A tyrosine projecting from a helix marked the binding site on IsdG, a heme-degrading monooxygenase from Acholeplasmataceae. A nanobody directed at this site was mutated in successive trials, each compared with the best design so far, termed the parent sequence. All structures and effects on binding were computed, and none was tested experimentally.

The target sequence was: MFVIVRTMKVEKGYIDSFKERFSKTSPLLKSPGFIKRELLVSTKDKDFDIIQMMIYFKDKKAFYVWEGSPEHIALHRNKDDEHNKKPEGIIEAKRETFEVIATQEHE

The starting nanobody was: QWQLVESGGGLVQAGGSLRLSCTASGFTFRNFRPGWYRQTAGNEREWVAFIFPNGDTDYADSVKGRFTISRDNAKNTVYLQMNSLKPEDTAVYYCAAFPDYSGGQSWGQGTPVTVSS

Here is the predicted structure of the unmutated complex.
Amino acid sequence: MFVIVRTMKVEKGYIDSFKERFSKTSPLLKSPGFIKRELLVSTKDKDFDIIQMMIYFKDKKAFYVWEGSPEHIALHRNKDDEHNKKPEGIIEAKRETFEVIATQEHE
Amino acid sequence: QWQLVESGGGLVQAGGSLRLSCTASGFTFRNFRPGWYRQTAGNEREWVAFIFPNGDTDYADSVKGRFTISRDNAKNTVYLQMNSLKPEDTAVYYCAAFPDYSGGQSWGQGTPVTVSS
Repeated sequence: MFVIVRTMKVEKGYIDSFKERFSKTSPLLKSPGFIKRELLVSTKDKDFDIIQMMIYFKDKKAFYVWEGSPEHIALHRNKDDEHNKKPEGIIEAKRETFEVIATQEHE
Repeated sequence: QWQLVESGGGLVQAGGSLRLSCTASGFTFRNFRPGWYRQTAGNEREWVAFIFPNGDTDYADSVKGRFTISRDNAKNTVYLQMNSLKPEDTAVYYCAAFPDYSGGQSWGQGTPVTVSS
């Protein structure tokens, strides 16, 4: 399993807008080997919030297929699309990738 | 703004070799995973090869052992050495890089490769 983690440090007051953006449908949800995506939040810092988007693929090759897909390319060609606009309130952002090397589940 | 400039495509006979080059401006390959896709008429782009910041590489099964991806970080350039070319390697080859959250992706204009039998 291959996981993309997008971590955003955001100004207070923007959580609902990120949730709204995330709730819209995406061609990603239909891409071969896509498993799920999750939006996580931490509000414990008094000055900012942390938002993480977790995107799960079967393997890294499924992610390469998505990156090169016509659906993904089309999303990035529309300058008015939210995919091409920086969301308001972002202070910092980064992307990291991980391979899942071990898993335990409730028995 | 970020741009990718490709070169090295052309016509070659089966069994021959070509070397593709891709130079980036506006961003640095060092921290990204640049690579190559190819596309035949009427089909989706298929990934060919990628190179990671640590030097690790990935290849599509159809090119493994024949193609080699490499990079020169000082020149901000990635290369695809294509050996033992076959007619089925005929395609437009695209250099690609995918910066993360900025909503951007960068593709070269494509460089056509024709392998004649």

Residues were numbered sequentially along each chain, without an antibody scheme. In the starting model, the target's Tyr64 was surrounded by binder residues Arg33, Tyr37, Trp47, Phe50 and Asp58, while CDR3 reached the target's His76 and the strand carrying Ala93 to Arg95.

The first trial, G103L, replaced a CDR3 glycine whose backbone hydrogen-bonded to target His76. Checked in silico, the mutation looked like a downgrade. The variant could not be placed reliably on the target, perhaps because the loop needed the small size or backbone freedom of glycine.

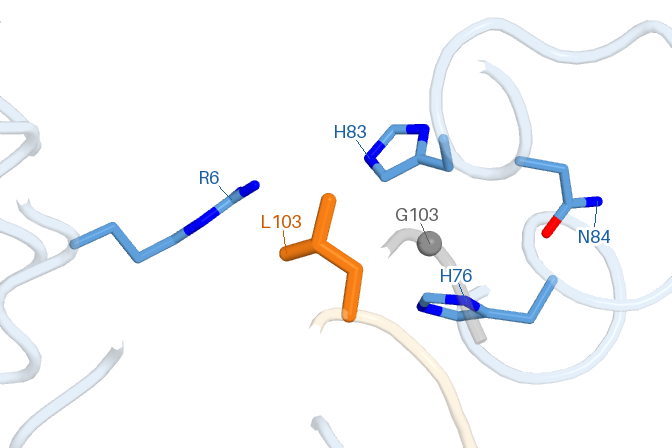
G103L is shown with target Arg6, His76, His83 and Asn84, with the old residue in gray, the new in orange and the target's in blue. Here and below, any dashes link polar atoms that lie close in one sampled model; the description keeps to bonds found in a majority of the models.

Y101R exchanged a CDR3 tyrosine that rested against target Ala93. Upon this mutation, the complex was predicted to form far less readily. No dependable binding mode emerged, but a positive charge would plausibly be unwelcome beside the target's Lys94 and Arg95.

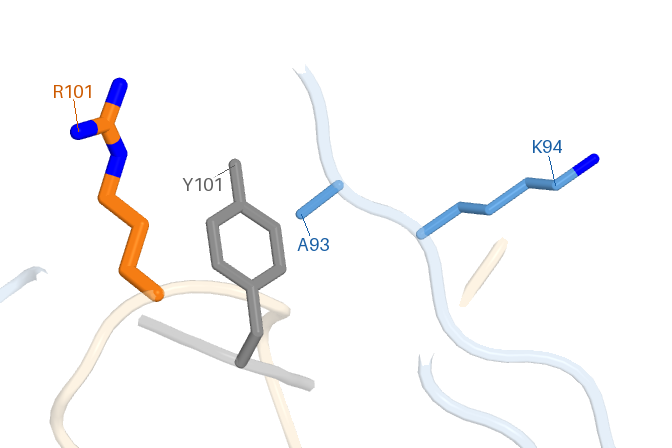
Y101R is laid onto the parent's pose beside target Ala93 and Lys94.

P99S altered a CDR3 proline that had no persistent contact with the target. Its effect was to raise the predicted affinity, and the variant became the parent sequence. The backbones of binder Ser99, Asp100 and Tyr101 all gained hydrogen bonds to target Arg95, although Asp100 approached the like-charged target Glu67, and binder Arg33 and Asp58 lost contact with target Tyr64. Removing the proline ring, which restricts the main chain, probably let the loop align with the target strand.

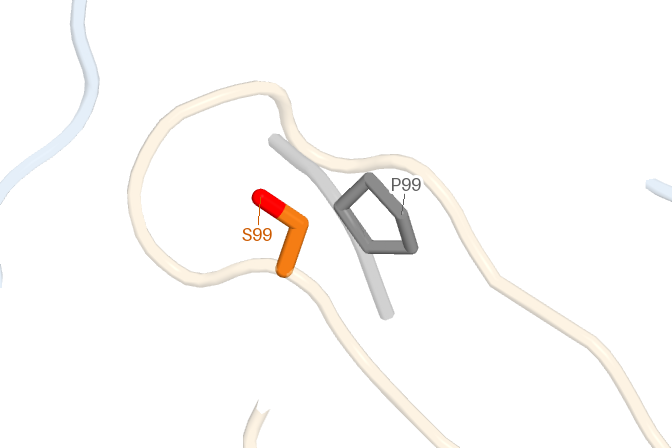
P99S is shown with no target residue near enough to draw.

D100E/Y101T changed two CDR3 neighbors. Asp100 had formed a salt bridge and a backbone hydrogen bond with target Arg95, while Tyr101 had bonded to the target backbone at Ala93 and Arg95 and leaned on Lys94. The variant brought neither gain nor loss in predicted binding and was not retained. Glu100 only grazed Arg95, but Thr101 kept the bond between main chains, and binder Asp58 regained target Tyr64, possibly offsetting the losses.

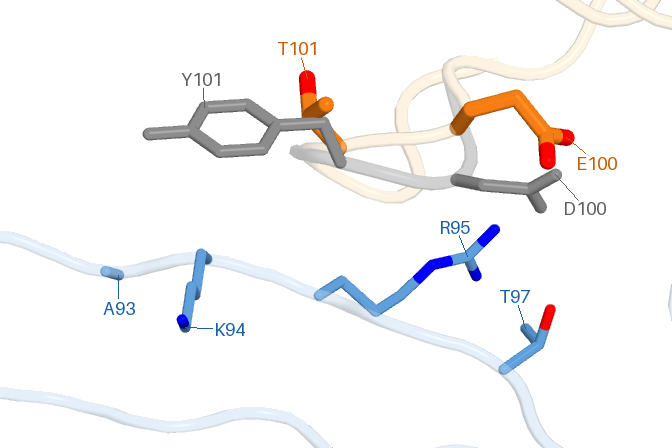
D100E/Y101T is shown with target Ala93, Lys94, Arg95 and Thr97.

Y101D replaced the same tyrosine alone, opposite target Ala93, Lys94 and Arg95. It left the modeled hold on the target about as it was, and the parent sequence stood. Asp101 preserved only the main-chain bond to Arg95, suggesting that the aromatic ring was dispensable once the backbones had paired.

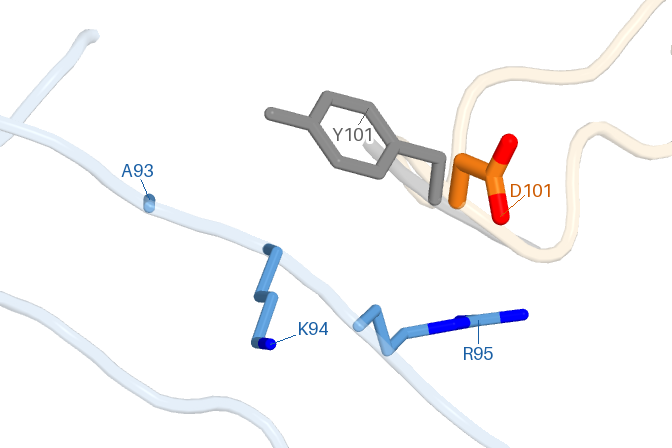
Y101D is shown beside target Ala93, Lys94 and Arg95.

R33N/S99T changed the CDR1 arginine that formed a salt bridge with target Glu67, together with the serine whose backbone bonded to target Arg95. In silico, the pair appeared to be a severe downgrade. The models settled on no reliable complex. Asparagine could not have supplied the salt bridge, and a branched threonine may have strained the loop, but the two effects were not separated.

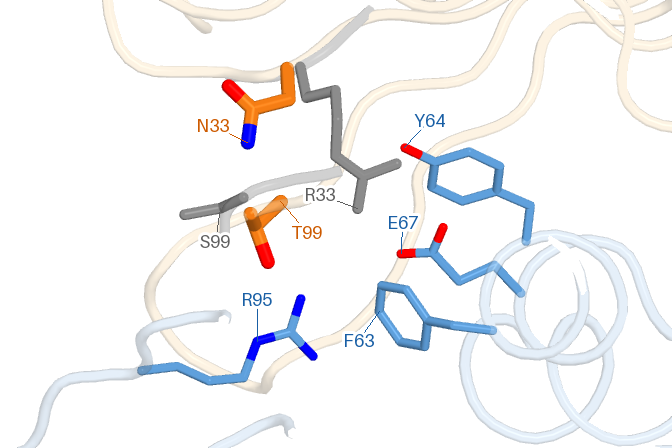
R33N/S99T is laid onto the parent's pose with target Phe63, Tyr64, Glu67 and Arg95.

F50M replaced a CDR2 phenylalanine that lay against target Tyr64. With this mutation, the complex was expected to form less readily. Met50 still touched the tyrosine, and binder Arg33, Phe52 and Asp58 also closed onto it, so the contacts alone did not explain the decline. A flat, rigid ring may have suited Tyr64 better than a flexible chain.

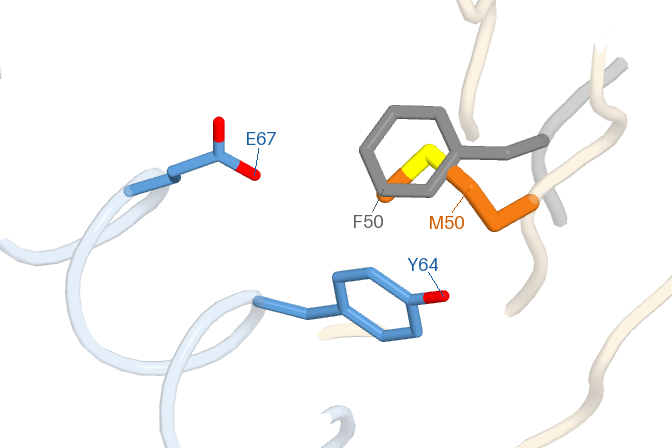
F50M is shown with target Tyr64 and Glu67.

F52H changed a nearby CDR2 phenylalanine that only brushed target Tyr64. The mutation raised the computed affinity and joined P99S in the parent sequence. His52 hydrogen-bonded to Tyr64, while binder Asp58 recovered its packing and hydrogen bond there and settled against target Lys60. A smaller ring with polar nitrogens probably complemented the tyrosine in a way that phenylalanine could not.

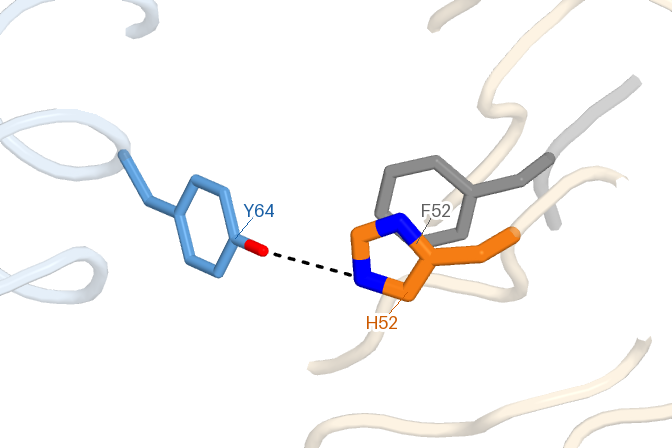
F52H is shown beside target Tyr64.

F98N/Y101W altered two CDR3 aromatics: Phe98, which lay against target Glu67, and Tyr101, whose main chain paired with that of target Arg95. The variant was predicted to bind far worse and was dropped. The nanobody shifted, with Asn98 bonding to Glu67 and touching Arg95, and Trp101 moving to target Arg6, Met8 and the stretch from Lys85 to Pro87. These contacts apparently did not compensate for the lost backbone bonds to Arg95, although neither mutation could be blamed alone.

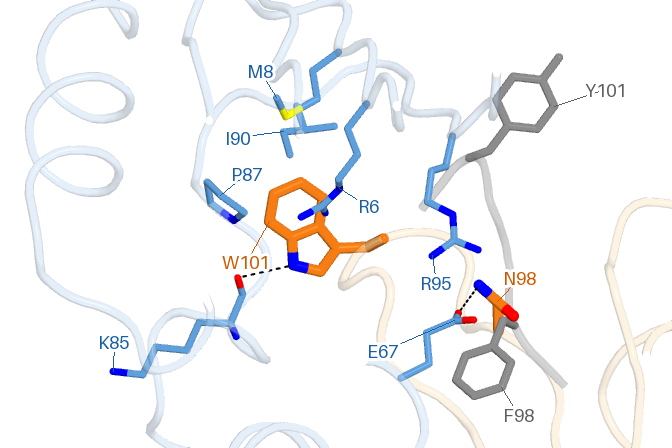
F98N/Y101W is shown with the parent laid onto the new pose, near target Arg6, Met8, Glu67, Lys85, Pro87, Ile90 and Arg95.

F32G removed a CDR1 side chain that made no lasting contact with the target. It left the predicted hold looser than that of the parent sequence. Gly32 made no steady contact either, so the interface offered no explanation. The phenylalanine may have supported the loop that presented binder Arg33.

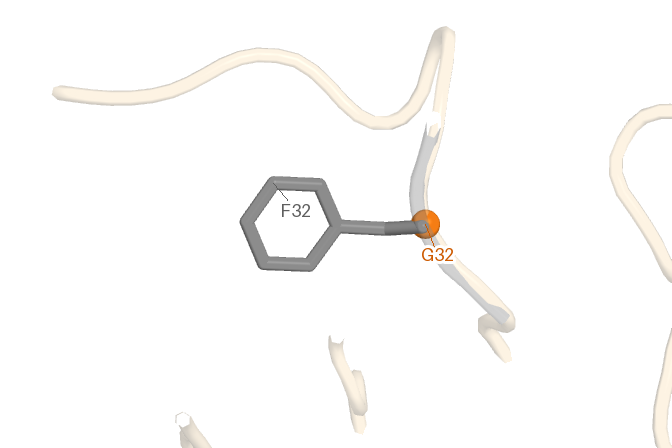
F32G is shown with no target residue within drawing range.

P34M/G104D changed one residue in CDR1 and one in CDR3, neither in steady contact with the target. Evaluated computationally, the pair looked like an upgrade, and both mutations were carried forward. The new residues also stayed off the target, but binder Gln105 gained a hydrogen bond to target His76, while binder Asp100 lost its backbone bond to target Arg95. The benefit was presumably indirect, through loop conformation, and could not be assigned to either mutation.

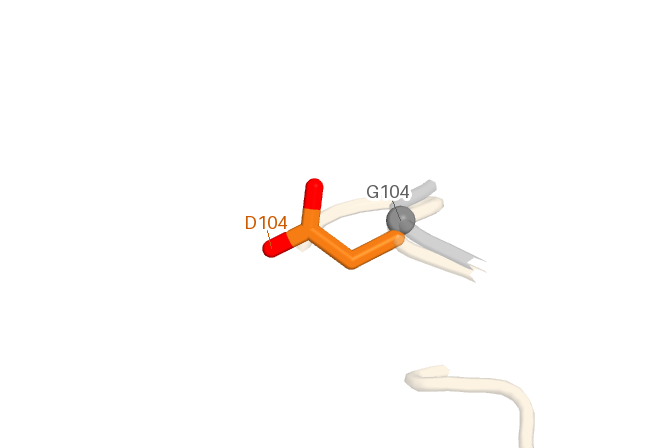
G104D is shown with no target residue close enough to include.

D58Y/S99Q replaced the CDR2 aspartate that formed a salt bridge with target Lys60 and a hydrogen bond with target Tyr64, along with Ser99, by then scarcely touching target Arg95. Upon these mutations, the modeled complex formed far less readily. Tyr58 touched both former partners and hydrogen-bonded to Lys60, but lacked the charge for a salt bridge, and Gln99 remained marginal. Binder Asp100 re-engaged Arg95, while binder Gln105 lost its bond to target His76. The missing charge pair was a plausible cause, although an effect of Gln99 could not be excluded.

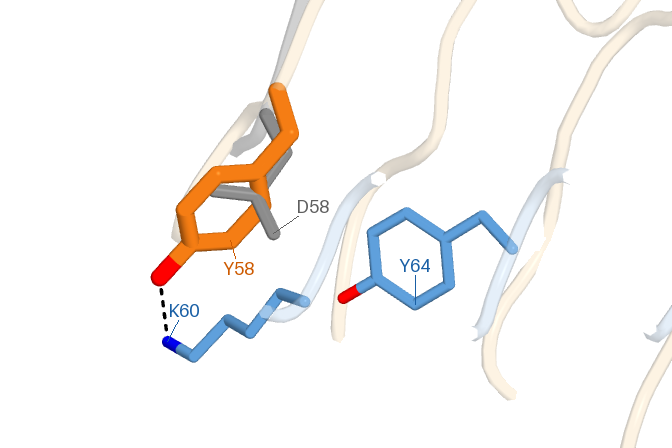
D58Y is shown with target Lys60 and Tyr64.

Y59D changed a CDR2 tyrosine that lightly touched target Lys61. The mutation kept the predicted affinity essentially unchanged and was not adopted. Binder Asp100 regained its backbone bond to target Arg95, but Asp59 still only skimmed the lysine, probably too loosely for the opposite charges to help.

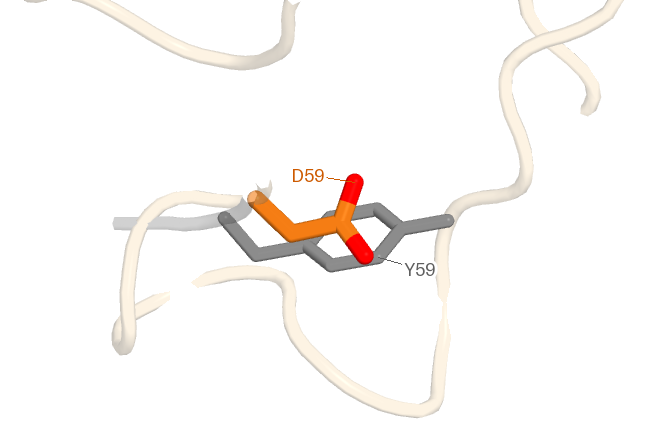
Y59D is shown with no target residue near enough to appear.

F50P replaced the CDR2 ring that rested on target Tyr64. The variant was computed to bind far worse and was discarded. Pro50 still met Tyr64 and binder Trp47 reached target Val65, but binder Asp58 lost its packing against target Lys60, and binder Gln105 its bond to target His76. As with methionine, the aromatic face was gone, and proline may also have distorted the strand.

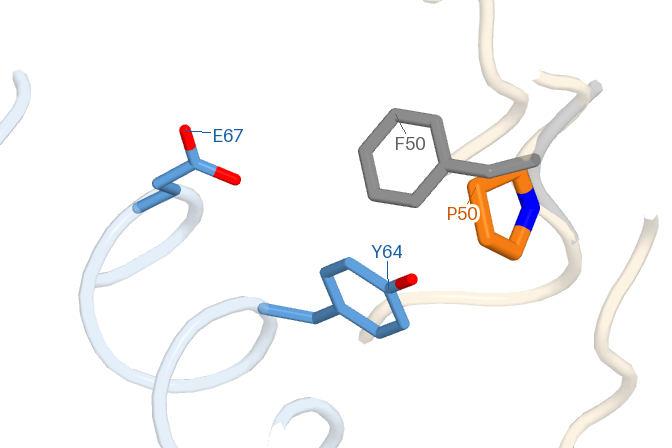
F50P is shown beside target Tyr64 and Glu67.

R33Y exchanged the CDR1 arginine that lay against target Tyr64 and paired with target Glu67. It left the predicted hold on the target far looser. No trustworthy placement was obtained. Both variants with a neutral residue here had behaved alike, which pointed to a need for the salt bridge.

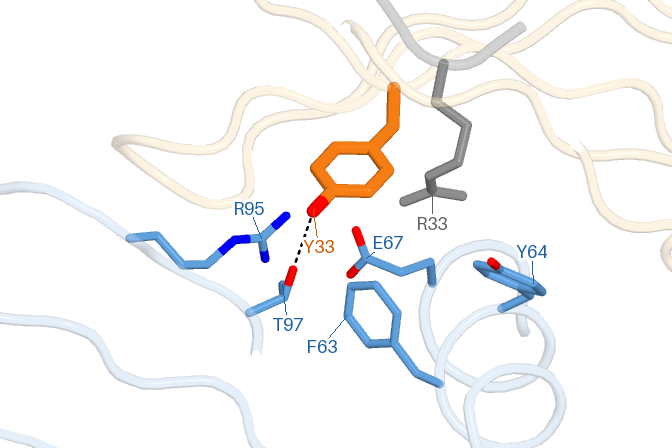
R33Y is shown with target Phe63, Tyr64, Glu67, Arg95 and Thr97.

Y59E put a longer acidic side chain in place of the tyrosine that grazed target Lys61. Checked in silico, it appeared to make little difference, and the parent sequence was kept. Glu59 hardly touched the lysine, like Asp59 before it, suggesting that this position was peripheral.

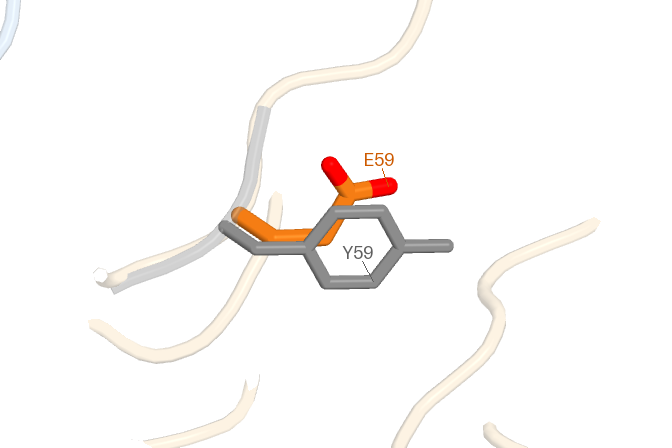
Y59E is shown with no target residue close enough to draw.

The best design overall was P34M/F52H/P99S/G104D, which was predicted to bind far better than the starting nanobody, although its interface was modeled with only moderate confidence.

Its sequence was: QWQLVESGGGLVQAGGSLRLSCTASGFTFRNFRMGWYRQTAGNEREWVAFIHPNGDTDYADSVKGRFTISRDNAKNTVYLQMNSLKPEDTAVYYCAAFSDYSGDQSWGQGTPVTVSS

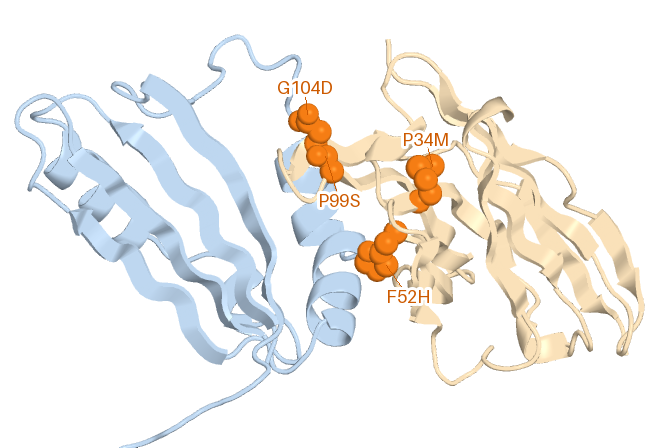
The whole final complex is shown with the target in pale blue, the binder in pale orange and the mutated side chains as orange spheres.

Taken together, the predictions favored a binder that enclosed target Tyr64 and matched the charges beside it. On the binder, this meant an aromatic ring at position 50, a hydrogen-bonding histidine at 52, an arginine at 33 for target Glu67 and, less certainly, an aspartate at 58 for target Lys60. Framework residues Tyr37, Glu44, Arg45, Trp47 and Trp107 covered the helical surface, and binder Asp61 paired with target Lys61, although none of these was mutated.

In CDR3, the models favored serine over proline at 99, a main chain at 101 paired with target Arg95, and Gln105 within bonding reach of target His76, as seen with Met34 and Asp104 together. Smaller polar residues were tolerated at 101, and acids at 59 added nothing. The changes to avoid, on these predictions, were neutralizing Arg33, removing the ring of Phe32 or Phe50, placing arginine at 101 or leucine at 103, and drawing the loop away from the target strand.